# Nanobody mutants against a response regulatory domain-containing protein

The target is a response regulatory domain-containing protein from Alphaproteobacteria.

Target sequence: MTVLGQTTESNTAPIATVLIVEDEALVREVTGIEFEEAGFRVVVAGDGTEALAKLAADASIDLLFTDISLPGGIDGWTIALRARALRPTLPVIYATGYSPDAIKLVPGARFYKKPYLPTTIIAAARELIAASGDVARTAAG

Starting nanobody binder (both chains are numbered sequentially, with no antibody scheme): QVQLQESGGGLVQPGGSLRLSCAASGSIASMAAMGWYRQPPGKQREWVATIFADGDTYYADSVKGRFAISRDNAKNTVYLQMNDLKPEDTAVYYCNAVRDRSRSWGQGTQVTVSS

The two are predicted to dock like this:
Amino acid sequence: MTVLGQTTESNTAPIATVLIVEDEALVREVTGIEFEEAGFRVVVAGDGTEALAKLAADASIDLLFTDISLPGGIDGWTIALRARALRPTLPVIYATGYSPDAIKLVPGARFYKKPYLPTTIIAAARELIAASGDVARTAAG
Amino acid sequence: QVQLQESGGGLVQPGGSLRLSCAASGSIASMAAMGWYRQPPGKQREWVATIFADGDTYYADSVKGRFAISRDNAKNTVYLQMNDLKPEDTAVYYCNAVRDRSRSWGQGTQVTVSS
């Protein structure tokens, strides 16, 4: 088959899709731009209910990047647990402005304190995507 | 891939109730989650409710306290009980099913809330 190893996908195809969960609109927008410039497709959520709704609706989400403290009673710990219930190997990066009292990380997740460098988060995202074995949807089966 | 068929929509007055059903062509017990979404006239599809395999439920703020999602694994059916209906609940309601990287969607059922 001529498709063997010779994809015709556009060079502008995103390397992965990230869900960014951040309650502050400006931070959410800036973080989204950083990921877009790095070649990601970005989906955003401002709280935990929106995040869970998008995870349940959008099978293309490859990575969760979530703040831990969020309004509305659903924190980043819960979002990650539910994301892993939907997709057990989903890569997760947590970010927070405080030191948590207890570690609740899902297996293999990364944890970063604010302020963080966008380049550090992007590098972690790329490492997690590569390690997961999930490539663009055009990967040979 | 499971096929989903919604039913139970219709015309109802404000303050009324409807119960939507979503029948699956296969076992829903193996689904990580089932949910309801709706598309109001002229708007994008929006989330309504989700029920996870362990029975935990989550709702959009606009429907909390009025809507209840439930599942009957023996009948392979998910329900949405809608009480105290309002004109802004008017939409086509869609059921979905979630398994790993798969999302299945129904064809939708129309709910119209009008006096």

All structures and effects on binding described here are computed predictions, not measurements.

## 1. A32F+R101N

The starting binder is the first template, meaning the best design so far. Its A32, in CDR1, rests against target L86, while its R101, in CDR3, forms a salt bridge with target D62 and lies against the like-charged target R87.

Predicted binding verdict for A32F+R101N: greatly worsened. The mutant has no reliable bound structure and is set aside. Phenylalanine may crowd L86, and neutral asparagine cannot keep the salt bridge, but the two effects are not separable here.

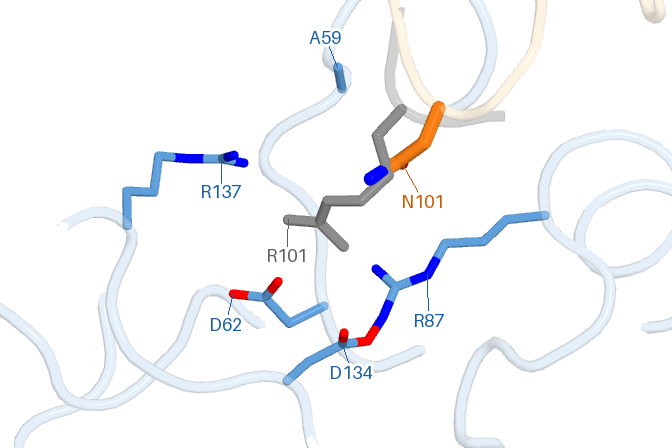
R101N overlaid on the template's pose near target D62, R87 and D134, with the old side chain in gray, the new one in orange and target residues in blue. Each close-up shows one of several predicted models, with close polar atoms joined by dashes; the description keeps to bonds found in a majority of the models.

## 2. V98Y

Binder V98, in CDR3, makes nonpolar contact with the target's helical residues A56 and L86.

With V98Y, predicted affinity falls far below that of the template, which is kept. No dependable pose emerges, so contacts cannot explain the loss. The larger ring may lack room with the surrounding CDR3 residues as they stand.

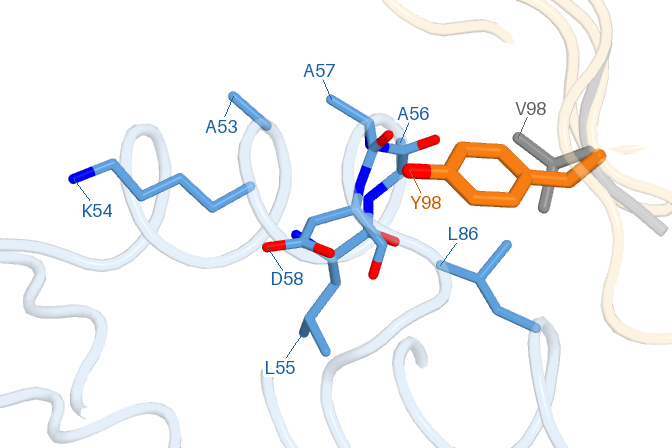
V98Y overlaid on the template's pose, with target A56, A57 and L86 among the residues drawn.

## 3. D100Y+R101W

In the binder's CDR3, D100 shares a backbone-to-backbone hydrogen bond with target L86. Its neighbor R101 pairs with target D62 and touches target R87.

The D100Y+R101W mutant is predicted to be a much worse binder than the template and is dropped. Its placement on the target is uncertain. Adjacent aromatic rings may be too bulky for this charged patch, and the salt bridge to D62 is again impossible. Neither mutation can be blamed individually.

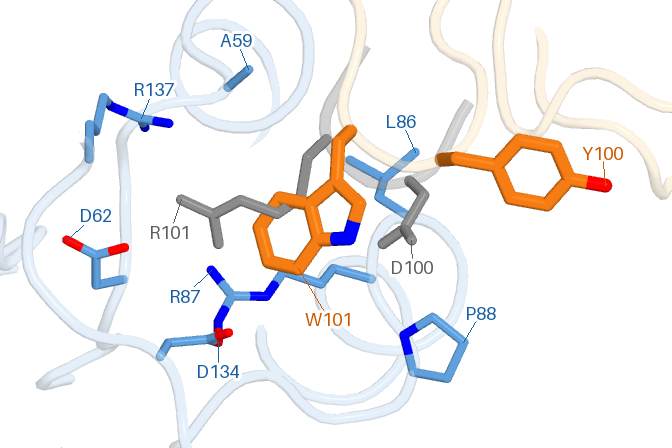
D100Y+R101W overlaid on the template's pose near target D62, L86 and R87.

## 4. F52W+Y59L

Binder F52, in CDR2, lies against target R82 and L86. Binder Y59 only grazes target T49.

Introduced into the template, F52W+Y59L produces a large predicted loss of binding and is not retained. The complex cannot be modelled with confidence. Tryptophan may overfill the space that phenylalanine occupies on the target helix, although Y59L could also contribute by disturbing the binder's own packing.

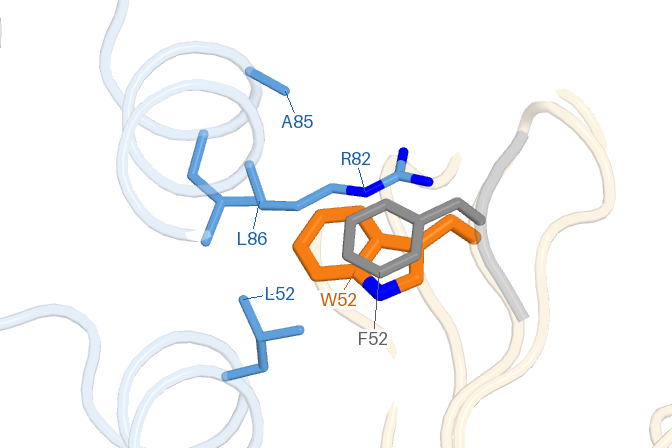
F52W beside target L52, R82, A85 and L86.

## 5. D54E

Binder D54, in CDR2, forms a salt bridge with target R82.

The D54E mutant's predicted grip on the target is far looser than the template's, so aspartate stays. No trustworthy pose is available to show why. Because the charge is preserved, geometry is the likelier cause: an extra methylene may misplace the carboxylate or unsettle the CDR2 turn.

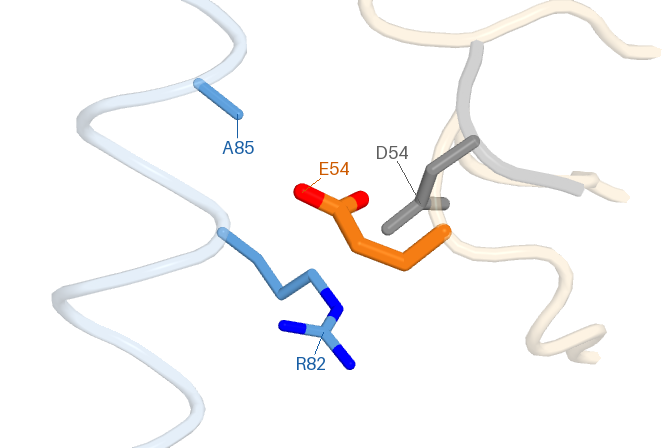
D54E beside target R82 and A85.

## 6. A32I

This mutation enlarges binder A32, whose methyl group touches target L86.

Predicted binding verdict for A32I: much worsened. The mutant lacks a well-defined binding mode, and the template is unchanged. Isoleucine is chemically suited to a leucine partner, so the loss suggests too little space for its branched side chain. That reading also fits the earlier mutant containing A32F.

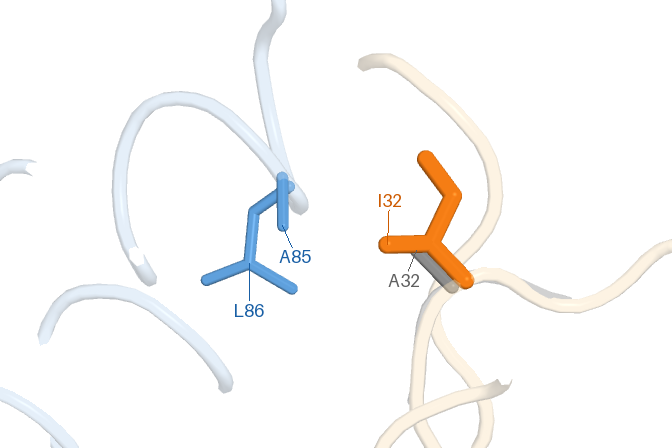
A32I beside target A85 and L86.

## 7. D56E+D100G

Binder D56, in CDR2, both leans on target R82 and forms a salt bridge with it. Binder D100 is hydrogen-bonded to target L86 through the two backbones.

With D56E+D100G, predicted affinity improves, and this mutant becomes the template. Binder E56 still leans on R82 but loses the salt bridge, while G100 only brushes target L86 and R87. The new contacts belong to binder R101, which gains hydrogen bonds to the backbones of target A59 and D134 and meets target A136. Glycine's flexibility may let CDR3 settle so that the arginine reaches these partners, but neither mutation is tested alone.

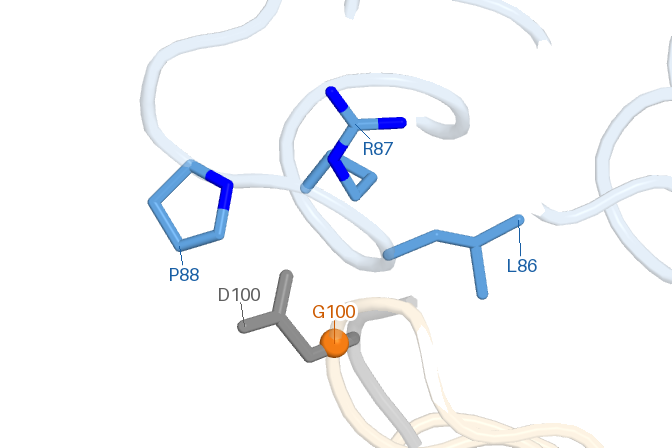
D100G near target L86, R87 and P88.

## 8. R103L

Binder R103, in CDR3, donates hydrogen bonds to the backbones of target L55 and A56 and lies across target A56, A57 and A59.

The R103L mutant is predicted to be a far better binder than the template and replaces it. Binder L103 contacts only target A57. The arginine's hydrogen bonds are gone, as is one from binder Y37 to the backbone of target A57, so the contacts alone do not explain the gain. A compact nonpolar side chain plausibly suits this alanine-rich helix end better than a long, charged one that is costly to strip of water.

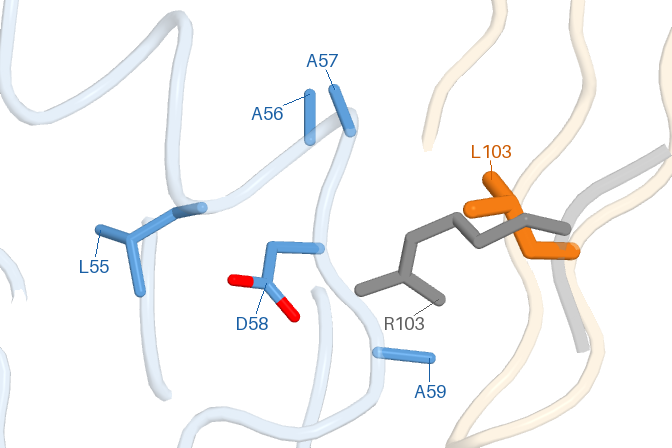
R103L beside target L55, A56, A57, D58 and A59.

## 9. V98Y

Binder V98 still touches target A56 and L86. The mutation from the second mutant is now made in a template carrying D56E, D100G and R103L.

Introduced into this template, V98Y produces a predicted gain in binding and is carried forward. Binder Y98 keeps the valine's contacts and extends to target A59 and R87. Meanwhile, binder Y58 loses contact with target I74, and binder R101 loses its hydrogen bond to target A59.

The ring probably helps by covering more of the surface between the two target helices. Since the same mutation was strongly unfavorable earlier, its value depends on context. The nearby D100G or R103L may have made room for it, though the enabling change is not isolated.

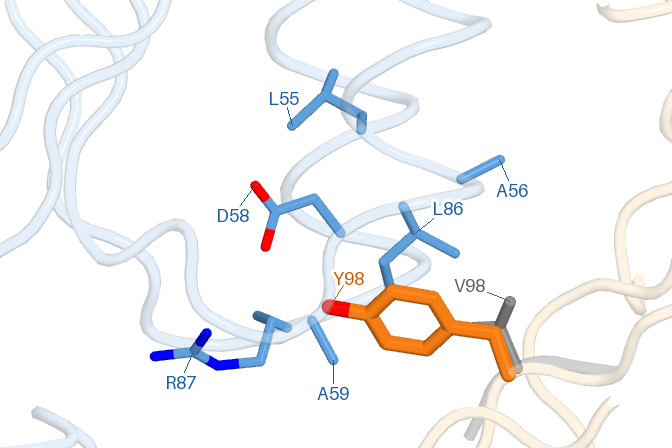
V98Y beside target A56, A59, L86 and R87.

## 10. S102D+L103G

In the binder's CDR3, S102 makes only slight contact with target A59, and L103 rests on target A57.

The S102D+L103G mutant's predicted hold on the target is much weaker than the template's, and both mutations are discarded. No convincing pose is obtained. Glycine removes the leucine's nonpolar contact and may loosen the loop, while aspartate could be repelled by the nearby target D58. Either or both may be responsible.

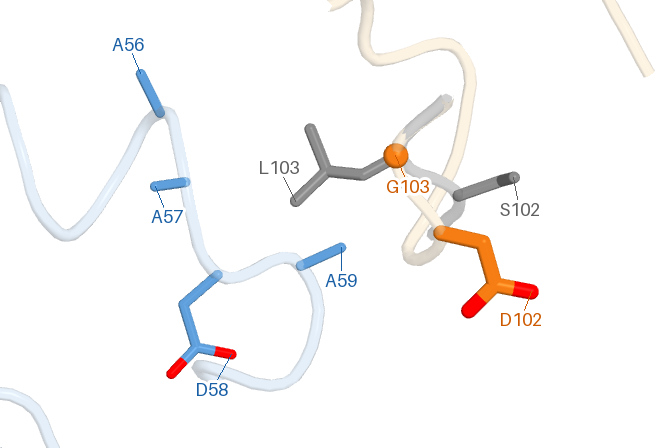
S102D+L103G overlaid on the template's pose near target A56, A57, D58 and A59.

## 11. N96L

Binder N96, at the base of CDR3, forms a hydrogen bond to the backbone of target A56.

Predicted binding verdict for N96L: worsened, so the template keeps asparagine. Binder L96 touches target A57 but cannot form the hydrogen bond, which probably leaves a backbone group of the target without a partner. Leucine is favorable at binder position 103, beside the same alanine, but this position appears to need a polar group.

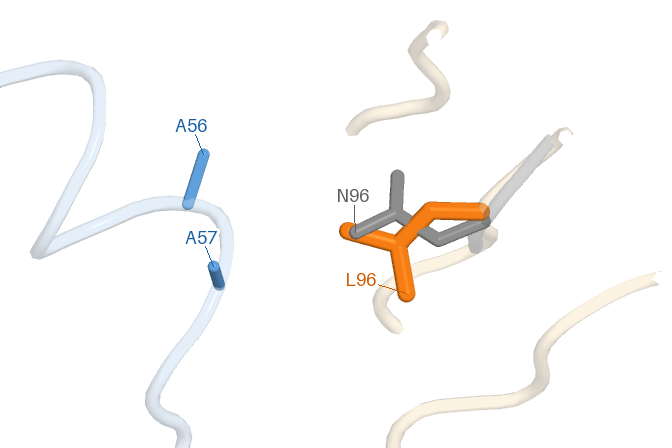
N96L beside target A56 and A57.

## 12. R99K+S102T

Binder R99, in CDR3, has no persistent contact with the target, and binder S102 grazes target A59.

With R99K+S102T, predicted affinity stays about level with the template's, and the mutant is not adopted. Binder K99 remains off the target, and T102 just reaches A59. Binder Y58 regains contact with target I74, without evident benefit. Both mutations conserve the chemistry of peripheral positions, which probably explains the lack of effect.

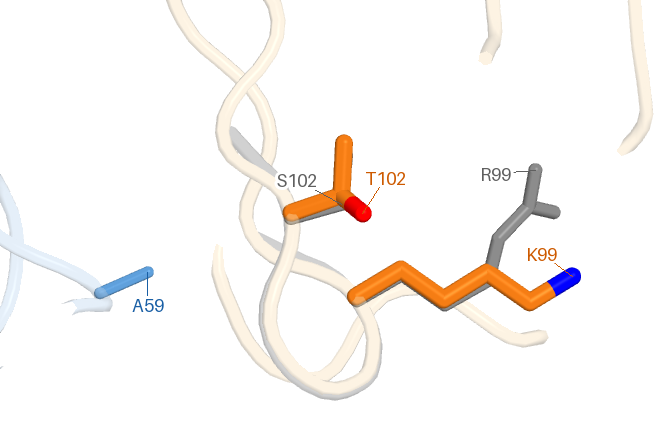
R99K+S102T, shown with target A59.

## 13. I28L+T57I

Neither binder I28, in CDR1, nor binder T57, in CDR2, engages the target consistently.

The I28L+T57I mutant is predicted to be roughly as good a binder as the template, which stays in place. The new side chains make no lasting contact either. The added hydrophobicity at position 57 presumably has no target surface to act on.

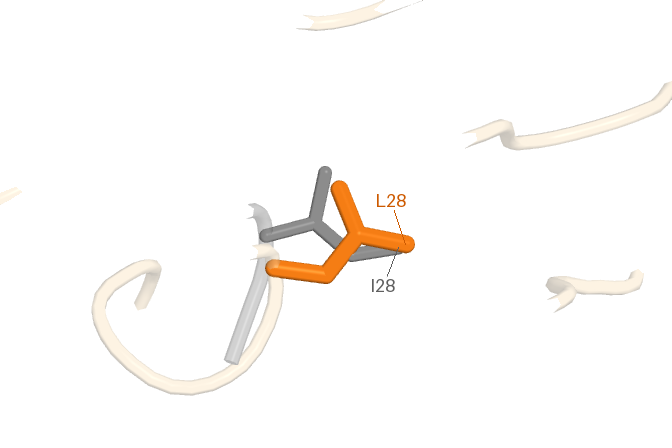
I28L, with no target residue close enough to be drawn.

## 14. S102T

Binder S102, at the edge of the interface beside target A59, is now mutated alone.

Introduced into the template, S102T produces essentially no change in predicted binding and is not kept. The contact with A59 remains marginal. Threonine retains the hydroxyl, and its extra methyl group apparently buries little surface.

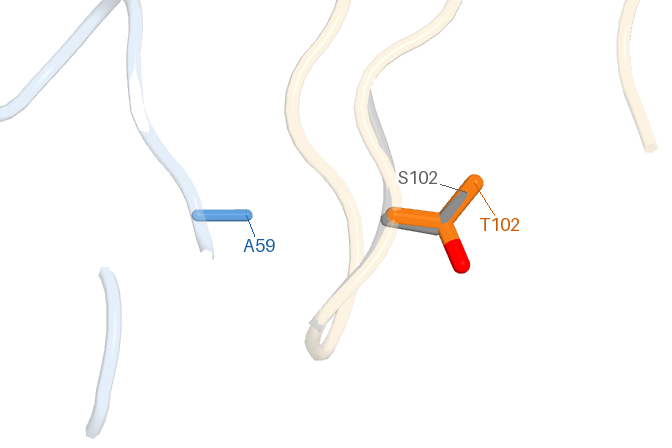
S102T beside target A59.

## 15. R99K

This mutant changes only binder R99, which has no stable partner on the target.

The R99K mutant's predicted grip is neither appreciably tighter nor looser than before, and the template stands. Lysine keeps the positive charge and also finds no partner, while binder Y58 again picks up target I74. Together with the S102T result, this suggests that R99K+S102T is neutral because each mutation is neutral, rather than because they cancel.

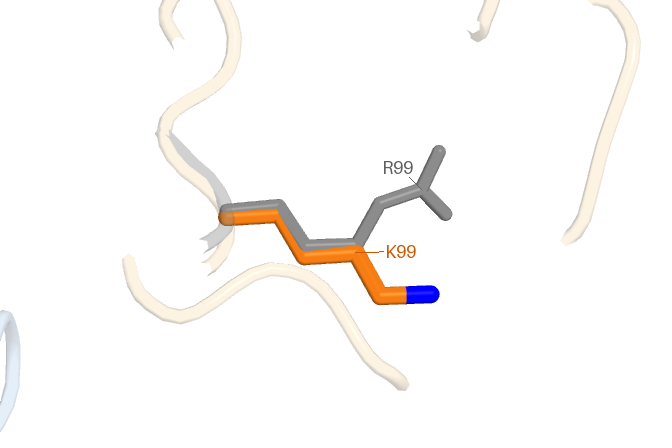
R99K, with no target residue near enough to appear.

## 16. T57I+R99K

Binder T57 and R99 both lack sustained contact with the target.

Predicted binding verdict for T57I+R99K: about steady, leaving the template as it is. Neither I57 nor K99 engages the target. As in the earlier mutants at these positions, the likely explanation is that both side chains lie outside the interface.

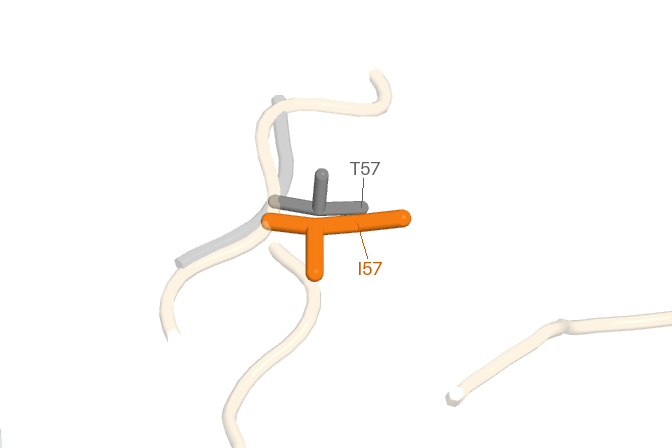
T57I, with no target residue within drawing range.

## Final design

The best design overall is the ninth mutant, which carries D56E+V98Y+D100G+R103L. It is predicted to bind far better than the starting nanobody, and its interface is modelled with confidence.

Final sequence: QVQLQESGGGLVQPGGSLRLSCAASGSIASMAAMGWYRQPPGKQREWVATIFADGETYYADSVKGRFAISRDNAKNTVYLQMNDLKPEDTAVYYCNAYRGRSLSWGQGTQVTVSS

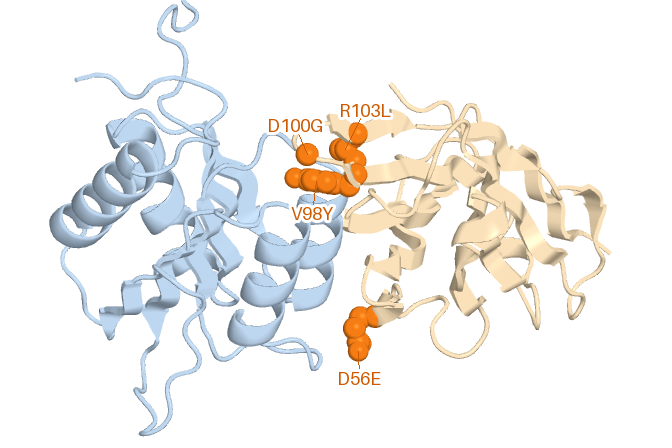
The whole final complex, with the target in pale blue, the binder in pale orange and side chains that differ from the start as orange spheres.

## What the predictions favor

The target offers two mainly helical patches with charged residues at their edges. On the patch from target T49 to A57, the predictions favor leucine over arginine at binder position 103, together with a polar N96 that bonds to the backbone of target A56. The binder's framework residues Y37, W47 and W105 also cover this patch, although none is tested by mutation.

Around target R82, A85 and L86, the favored binder has a small A32, an aromatic F52 and a short acidic D54 paired with R82. Binder E56 and Y58 also lie against that arginine. Tyrosine at binder position 98 spans the two patches, but is favored only in the template carrying D56E, D100G and R103L. Beside a flexible G100, binder R101 links to target D62 and the backbone of target D134, and both double mutants that replace it fare poorly.

The predictions argue against enlarging binder position 32, lengthening D54 or removing the hydrogen bond of N96. They also disfavor F52W, D100Y, S102D and L103G, though each is seen only alongside another mutation. The mutations tried at binder positions 28, 57 and 99, and threonine at 102, offer no predicted gain.